# Recognition of a DUF433 protein by a designed nanobody

The target is a DUF433 domain-containing protein from Chloroflexota, or possibly one domain of it, and the binder is a nanobody of 125 residues.

Target sequence: MIPAAPTITIPLHTDEEGVIRVGKSRVRLEQIIHAYYLGETPEGIVDSFPSLTTSDVYAVVAYYLANRQAVDAYVRQRDEQVEQIIHEMQSNLTPEARDLRTRLRAYKDDQKKHQ

Starting design: DVQLVESGGGLVQPGGSLRLSCAASGRTFTIGDAGWFRQAPGKAREFVVAIGLFGNTQDAVSLEGRFTISRDNAKNTVYLQINSLRPEDTAVYYCASAEYPILGPLQSPGDYAYWGQGTLVTVSS

Every structure and binding outcome here is computed, and none is measured. Residues are numbered sequentially along each chain, without an antibody numbering scheme.

The starting design uses all three binding loops. In CDR1, Thr30 rests on target Thr14. In CDR2, Leu53 meets target Ile20, Asn56 hydrogen-bonds to target Asn67, and Phe54 sits among target Leu12, Ile20, Leu29, Tyr63, Ala70, Val71 and Tyr74.

CDR3 follows the target's N-terminal loop, with Pro101 and Leu103 forming backbone hydrogen bonds to target Ile10 and Ile8, respectively, and both touching target Tyr63. Binder Ile102 and Asp111 lie against target Thr7, the aspartate adding a hydrogen bond.

Each mutant is compared with its parent, the best design up to that point.

## 1. Ile102 to Phe and Pro105 to Leu

The prediction for this pair of CDR3 substitutions is unfavorable. In the parent, Ile102 rests on target Thr7, and Pro105 grazes target Ala5 and Thr7. The mutant cannot be placed reliably, so its contacts are unknown. The aromatic ring may fit poorly, or the loop may miss the rigidity of proline, but the two effects cannot be separated. Neither substitution is kept.

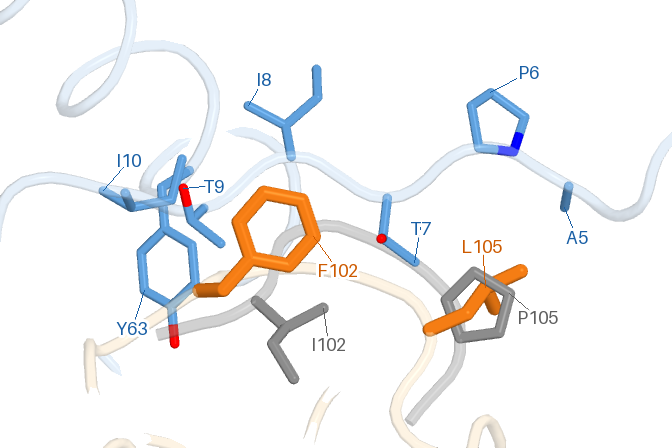
Ile102 to Phe and Pro105 to Leu, overlaid on the parent's pose, with old side chains gray, new ones orange, and target Ala5 through Ile10 and Tyr63 blue. In every panel, a dashed line is a polar contact in that particular model; the text counts only contacts that most of the models share.

## 2. Gly32 to Gln

Introduced into CDR1, Gly32 to Gln improves predicted binding. Glycine makes no steady contact, whereas glutamine just reaches Leu12 and Thr14 on a target strand. Binder Tyr100 also gains contact with target Thr9. Since the glutamine's own contacts are light, some of the benefit may come from settling the neighboring CDR3. This mutant becomes the parent.

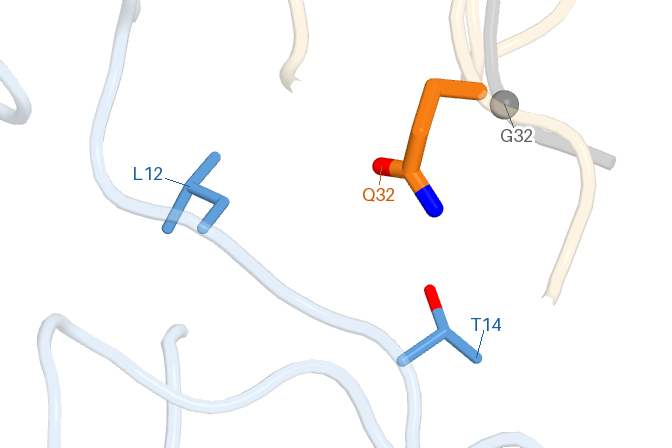
Gly32 to Gln, beside target Leu12 and Thr14.

## 3. Ile102 to Arg

Relative to the parent, Ile102 to Arg is expected to be detrimental. The CDR3 isoleucine offers target Thr7 a compact nonpolar surface, while arginine is long, flexible and charged. No dependable binding arrangement emerges, so the contacts cannot say why the exchange is costly in this parent. The substitution is set aside.

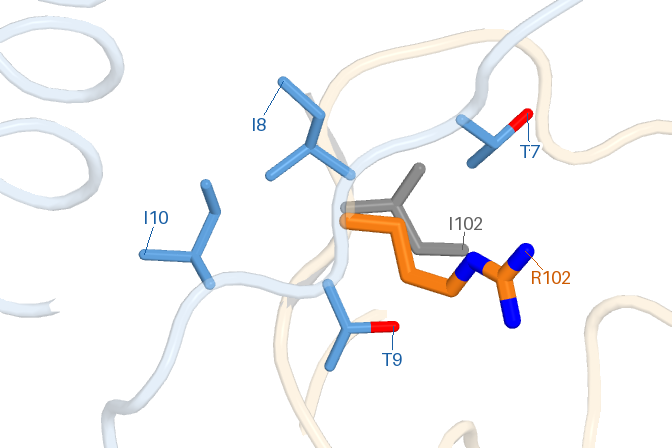
Ile102 to Arg, beside target Thr7, Ile8, Thr9 and Ile10.

## 4. Thr30 to Ile

Consider Thr30 to Ile, which greatly hurts predicted binding. The CDR1 threonine lies against Thr14 on the target strand. Isoleucine preserves its branching but gives up the hydroxyl for more hydrocarbon, and the modelled complex becomes uncertain. The parent shows no interface hydrogen bond from that hydroxyl, leaving the size of the loss unexplained. Threonine stays.

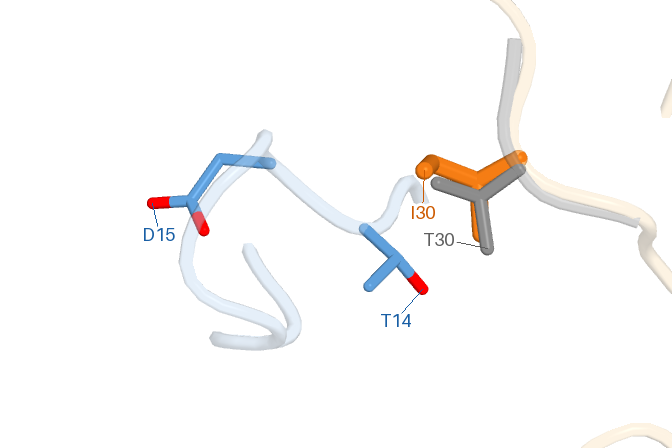
Thr30 to Ile, overlaid on the parent's pose near target Thr14 and Asp15.

## 5. Leu103 to Ile

After Leu103 to Ile, computed binding moves sharply downward. This CDR3 leucine bonds through its backbone to target Ile8 and nestles among target Ile8, Ile10, Ala62 and Tyr63, between loop and helix. The mutant has no well-defined placement. Because the two side chains are hydrophobic isomers, shape is the likely cause: branching next to the backbone may disturb both packing and hydrogen bonding. Leucine is retained.

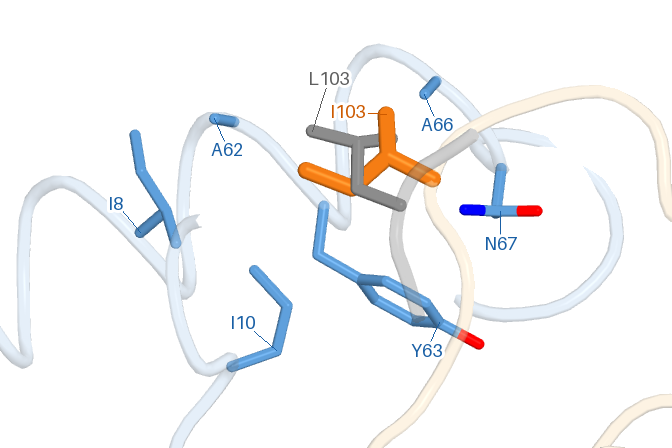
Leu103 to Ile, with target Ile8, Ile10, Ala62 and Tyr63.

## 6. Gly104 to Asn

Gly104 to Asn is predicted to weaken binding greatly. The glycine only brushes target Thr7, yet its replacement leaves no trustworthy complex. Lost contact hardly accounts for this. More plausibly, CDR3 needs the small size or backbone freedom of glycine just after Leu103. The parent is unchanged.

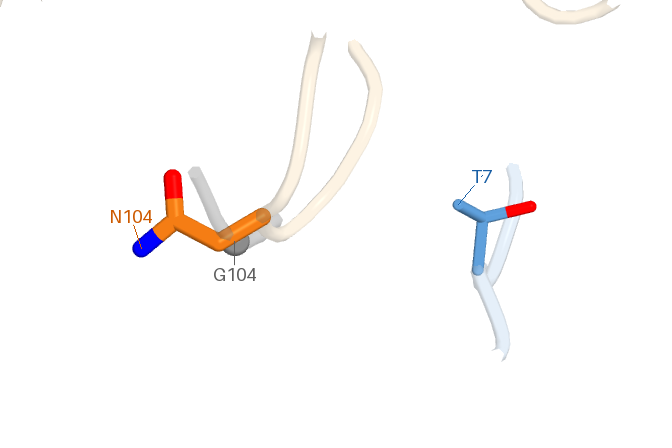
Gly104 to Asn, near target Thr7.

## 7. Thr30 to Asp and Phe54 to Tyr

Evaluated together, these substitutions receive a strongly unfavorable prediction. In the parent, Thr30 touches target Thr14, and Phe54 occupies the hydrophobic patch around target Ile20, Tyr63 and Val71. The mutant's contacts cannot be assigned. Both a carboxylate and a phenolic hydroxyl are costly to withdraw from water without a partner, so either change could be responsible. Both are discarded.

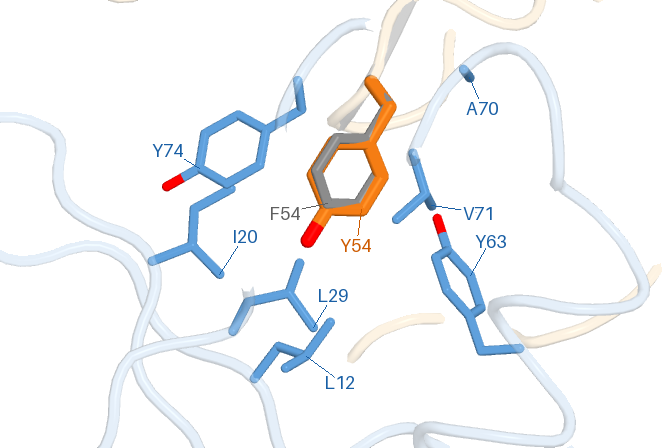
Phe54 to Tyr, overlaid on the parent's pose among target Leu12, Ile20, Leu29, Tyr63, Ala70, Val71 and Tyr74.

## 8. Leu103 to Phe

In this binder, Leu103 to Phe severely impairs modelled binding. Leucine fits against target Ile8, Ile10, Ala62 and Tyr63, but phenylalanine yields no convincing arrangement. Taken with the isoleucine mutant, this suggests a site that selects for shape as well as hydrophobicity, with little room for a rigid ring. Leucine again stays.

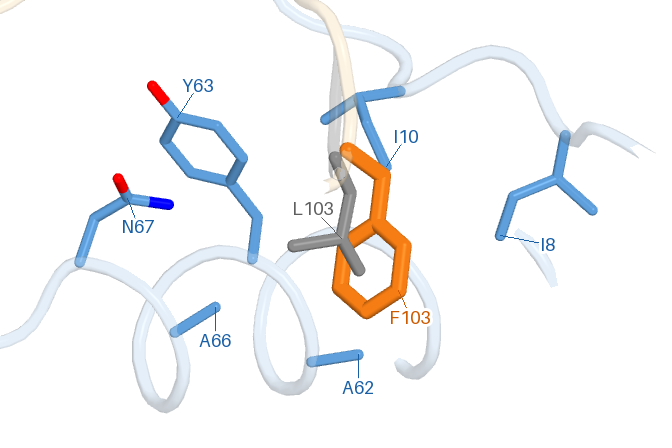
Leu103 to Phe, with target Ile8, Ile10, Ala62 and Tyr63.

## 9. Phe54 to Leu

Phe54 to Leu is predicted to be detrimental relative to the parent. From CDR2, leucine still reaches target Ile20, Ala70, Val71 and Tyr74, but it loses target Leu12, Leu29 and Tyr63. The smaller side chain appears chemically suited to the patch yet unable to span it as the ring does. Phenylalanine is kept.

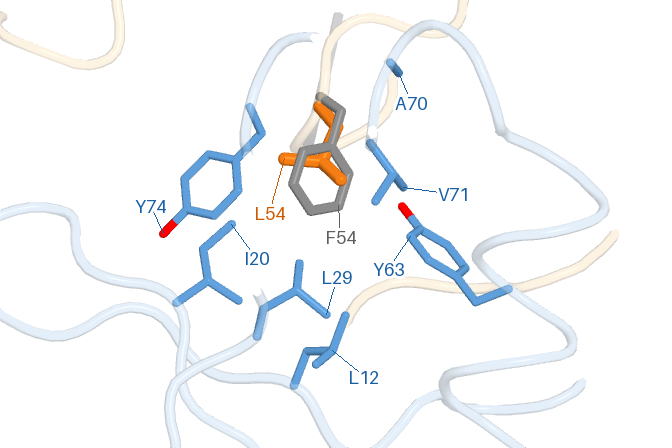
Phe54 to Leu, among target Leu12, Ile20, Leu29, Tyr63, Ala70, Val71 and Tyr74.

## 10. Asn56 to Tyr

Take Asn56 to Tyr, which hurts computed binding badly. This CDR2 asparagine, hydrogen-bonded to target Asn67 in the starting design, only skims it in the present parent. With tyrosine, the nanobody's position is unresolved. So light a contact explains little, although a bulky ring might crowd the target or reshape CDR2. The substitution is dropped.

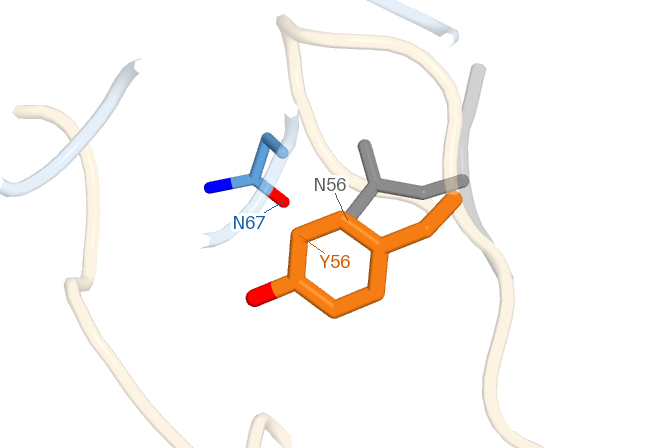
Asn56 to Tyr, overlaid on the parent's pose near target Asn67.

## 11. Ile102 to Arg and Ser108 to Asn

With these two CDR3 substitutions, modelled binding moves upward. Arginine rests on target Thr7 as isoleucine did, presumably through its aliphatic stem. Neither serine nor asparagine at binder position 108 makes steady contact, and binder Pro101 loses its packing against target Tyr63, so the contacts do not explain the gain.

Arginine alone is unfavorable in this same parent, which suggests that Asn108 helps the loop accommodate it. The double mutant becomes the parent.

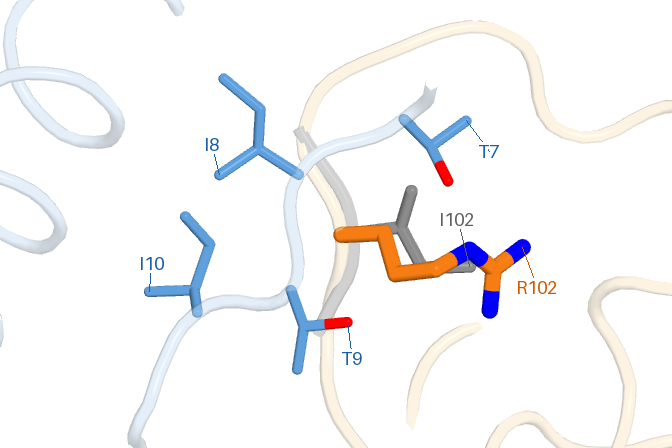
Ile102 to Arg, alongside target Thr7 through Ile10.

## 12. Tyr100 to Gln

Tyr100 to Gln is predicted to strengthen binding greatly. Both side chains lie against target Thr9, while binder Leu103 gives up its packing against target Ile8. The gain therefore has no evident source in added contacts. A slimmer, flexible polar side chain may suit the threonine better, or let CDR3 lie more easily along the target loop. Gln100 is carried forward.

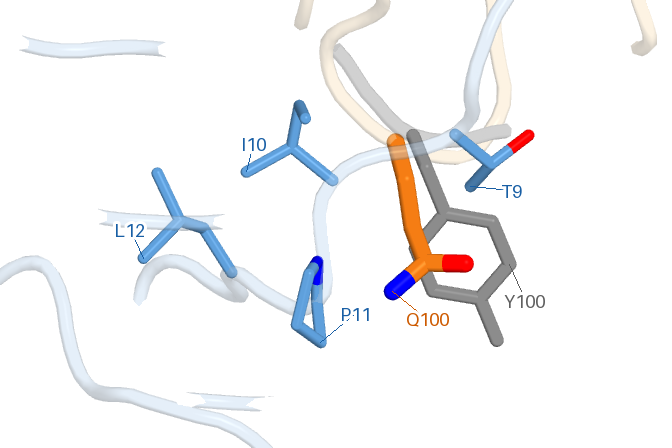
Tyr100 to Gln, beside target Thr9, Ile10, Pro11 and Leu12.

## 13. Thr30 to Ile

Evaluated in the current parent, Thr30 to Ile is predicted to be neutral. Isoleucine lies against target Thr14 just as threonine does. The hydroxyl thus seems dispensable here, and the earlier penalty depends on the surrounding sequence. Perhaps the revised CDR3 makes the complex more tolerant of a change in CDR1. With nothing gained, threonine remains.

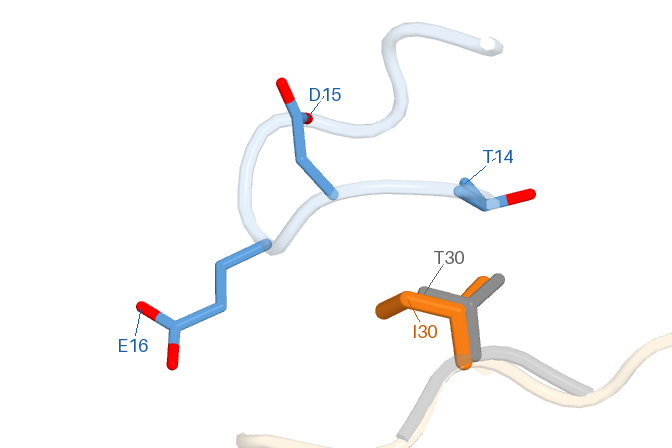
Thr30 to Ile, near target Thr14, Asp15 and Glu16.

## 14. Gly110 to Glu

Introduced into CDR3, Gly110 to Glu has essentially no effect on predicted binding. Neither residue touches the target consistently, and the added charge probably stays in water. Unlike binder Gly104, this glycine appears replaceable, but the substitution is not adopted.

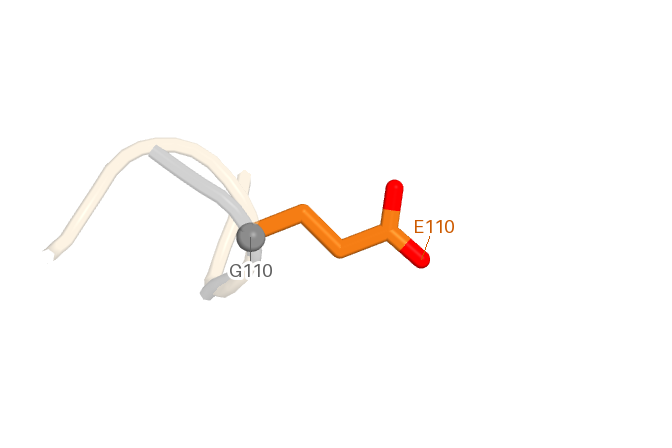
Gly110 to Glu, with no target residue close enough to be drawn.

## 15. Gln107 to Ser

Gln107 to Ser is expected to be about neutral relative to the parent. This CDR3 position makes no lasting target contact before or after, so shortening its polar side chain presumably removes nothing the interface uses. The parent stands.

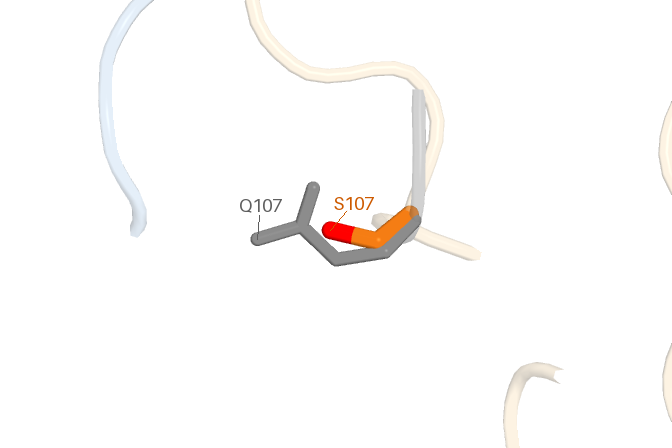
Gln107 to Ser, with no target residue near enough to appear.

## 16. Arg102 to Ile

Consider Arg102 to Ile, which greatly hurts predicted binding. Arginine contacts target Thr7 in the parent, whereas the mutant cannot be positioned with confidence. Isoleucine makes that same contact in the starting design, so the contact alone explains nothing. The preference at binder position 102 seems to have reversed in the company of Gln100 and Asn108. Arginine is retained.

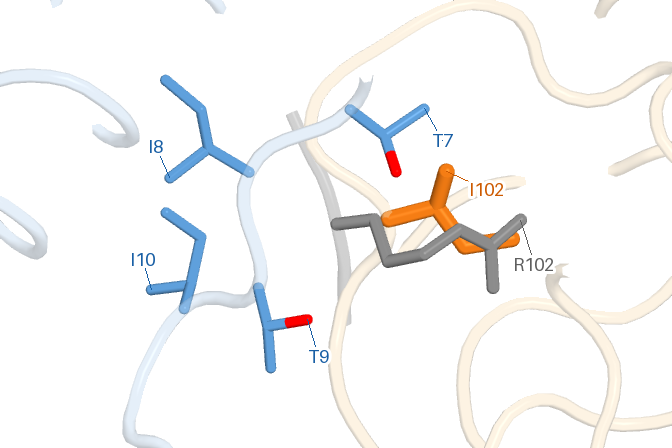
Arg102 to Ile, overlaid on the parent's pose beside target Thr7 through Ile10.

## The resulting design and the target's preferences

The best design is mutant 12, which carries Gly32 to Gln, Tyr100 to Gln, Ile102 to Arg and Ser108 to Asn. Its predicted binding is far better than that of the starting design, although its interface is modelled with only moderate confidence.

Final design: DVQLVESGGGLVQPGGSLRLSCAASGRTFTIQDAGWFRQAPGKAREFVVAIGLFGNTQDAVSLEGRFTISRDNAKNTVYLQINSLRPEDTAVYYCASAEQPRLGPLQNPGDYAYWGQGTLVTVSS

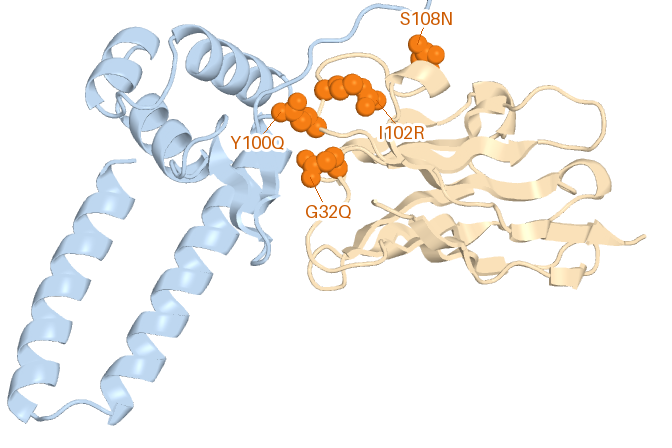
The whole final complex, with the target pale blue, the binder pale orange, and side chains that differ from the start as orange spheres.

The predictions favor two hydrophobic anchors of particular shape. Binder Phe54 spans target Ile20, Leu29, Tyr63, Ala70, Val71 and Tyr74, with binder Leu53 alongside. Binder Leu103 meets target Ile10 and Tyr63, and together with binder Pro101 it pairs with the backbone of the target's N-terminal loop.

Around these anchors, the predictions favor flexible polar side chains on the binder: glutamine at 32, Gln100 against target Thr9, and Arg102 against target Thr7, provided that binder Asn108 accompanies it. In that setting, binder position 30 accepts threonine or isoleucine against target Thr14, and the substitutions tried at binder positions 107 and 110 matter little.

They disfavor leucine at binder position 54, isoleucine or phenylalanine at 103, asparagine in place of Gly104, and tyrosine at 56. Asp30 with Tyr54, and Phe102 with Leu105, are disfavored as pairs in the binder. Preferences at binder positions 30 and 102 shift with the surrounding sequence and should not be assumed to carry from one parent to another.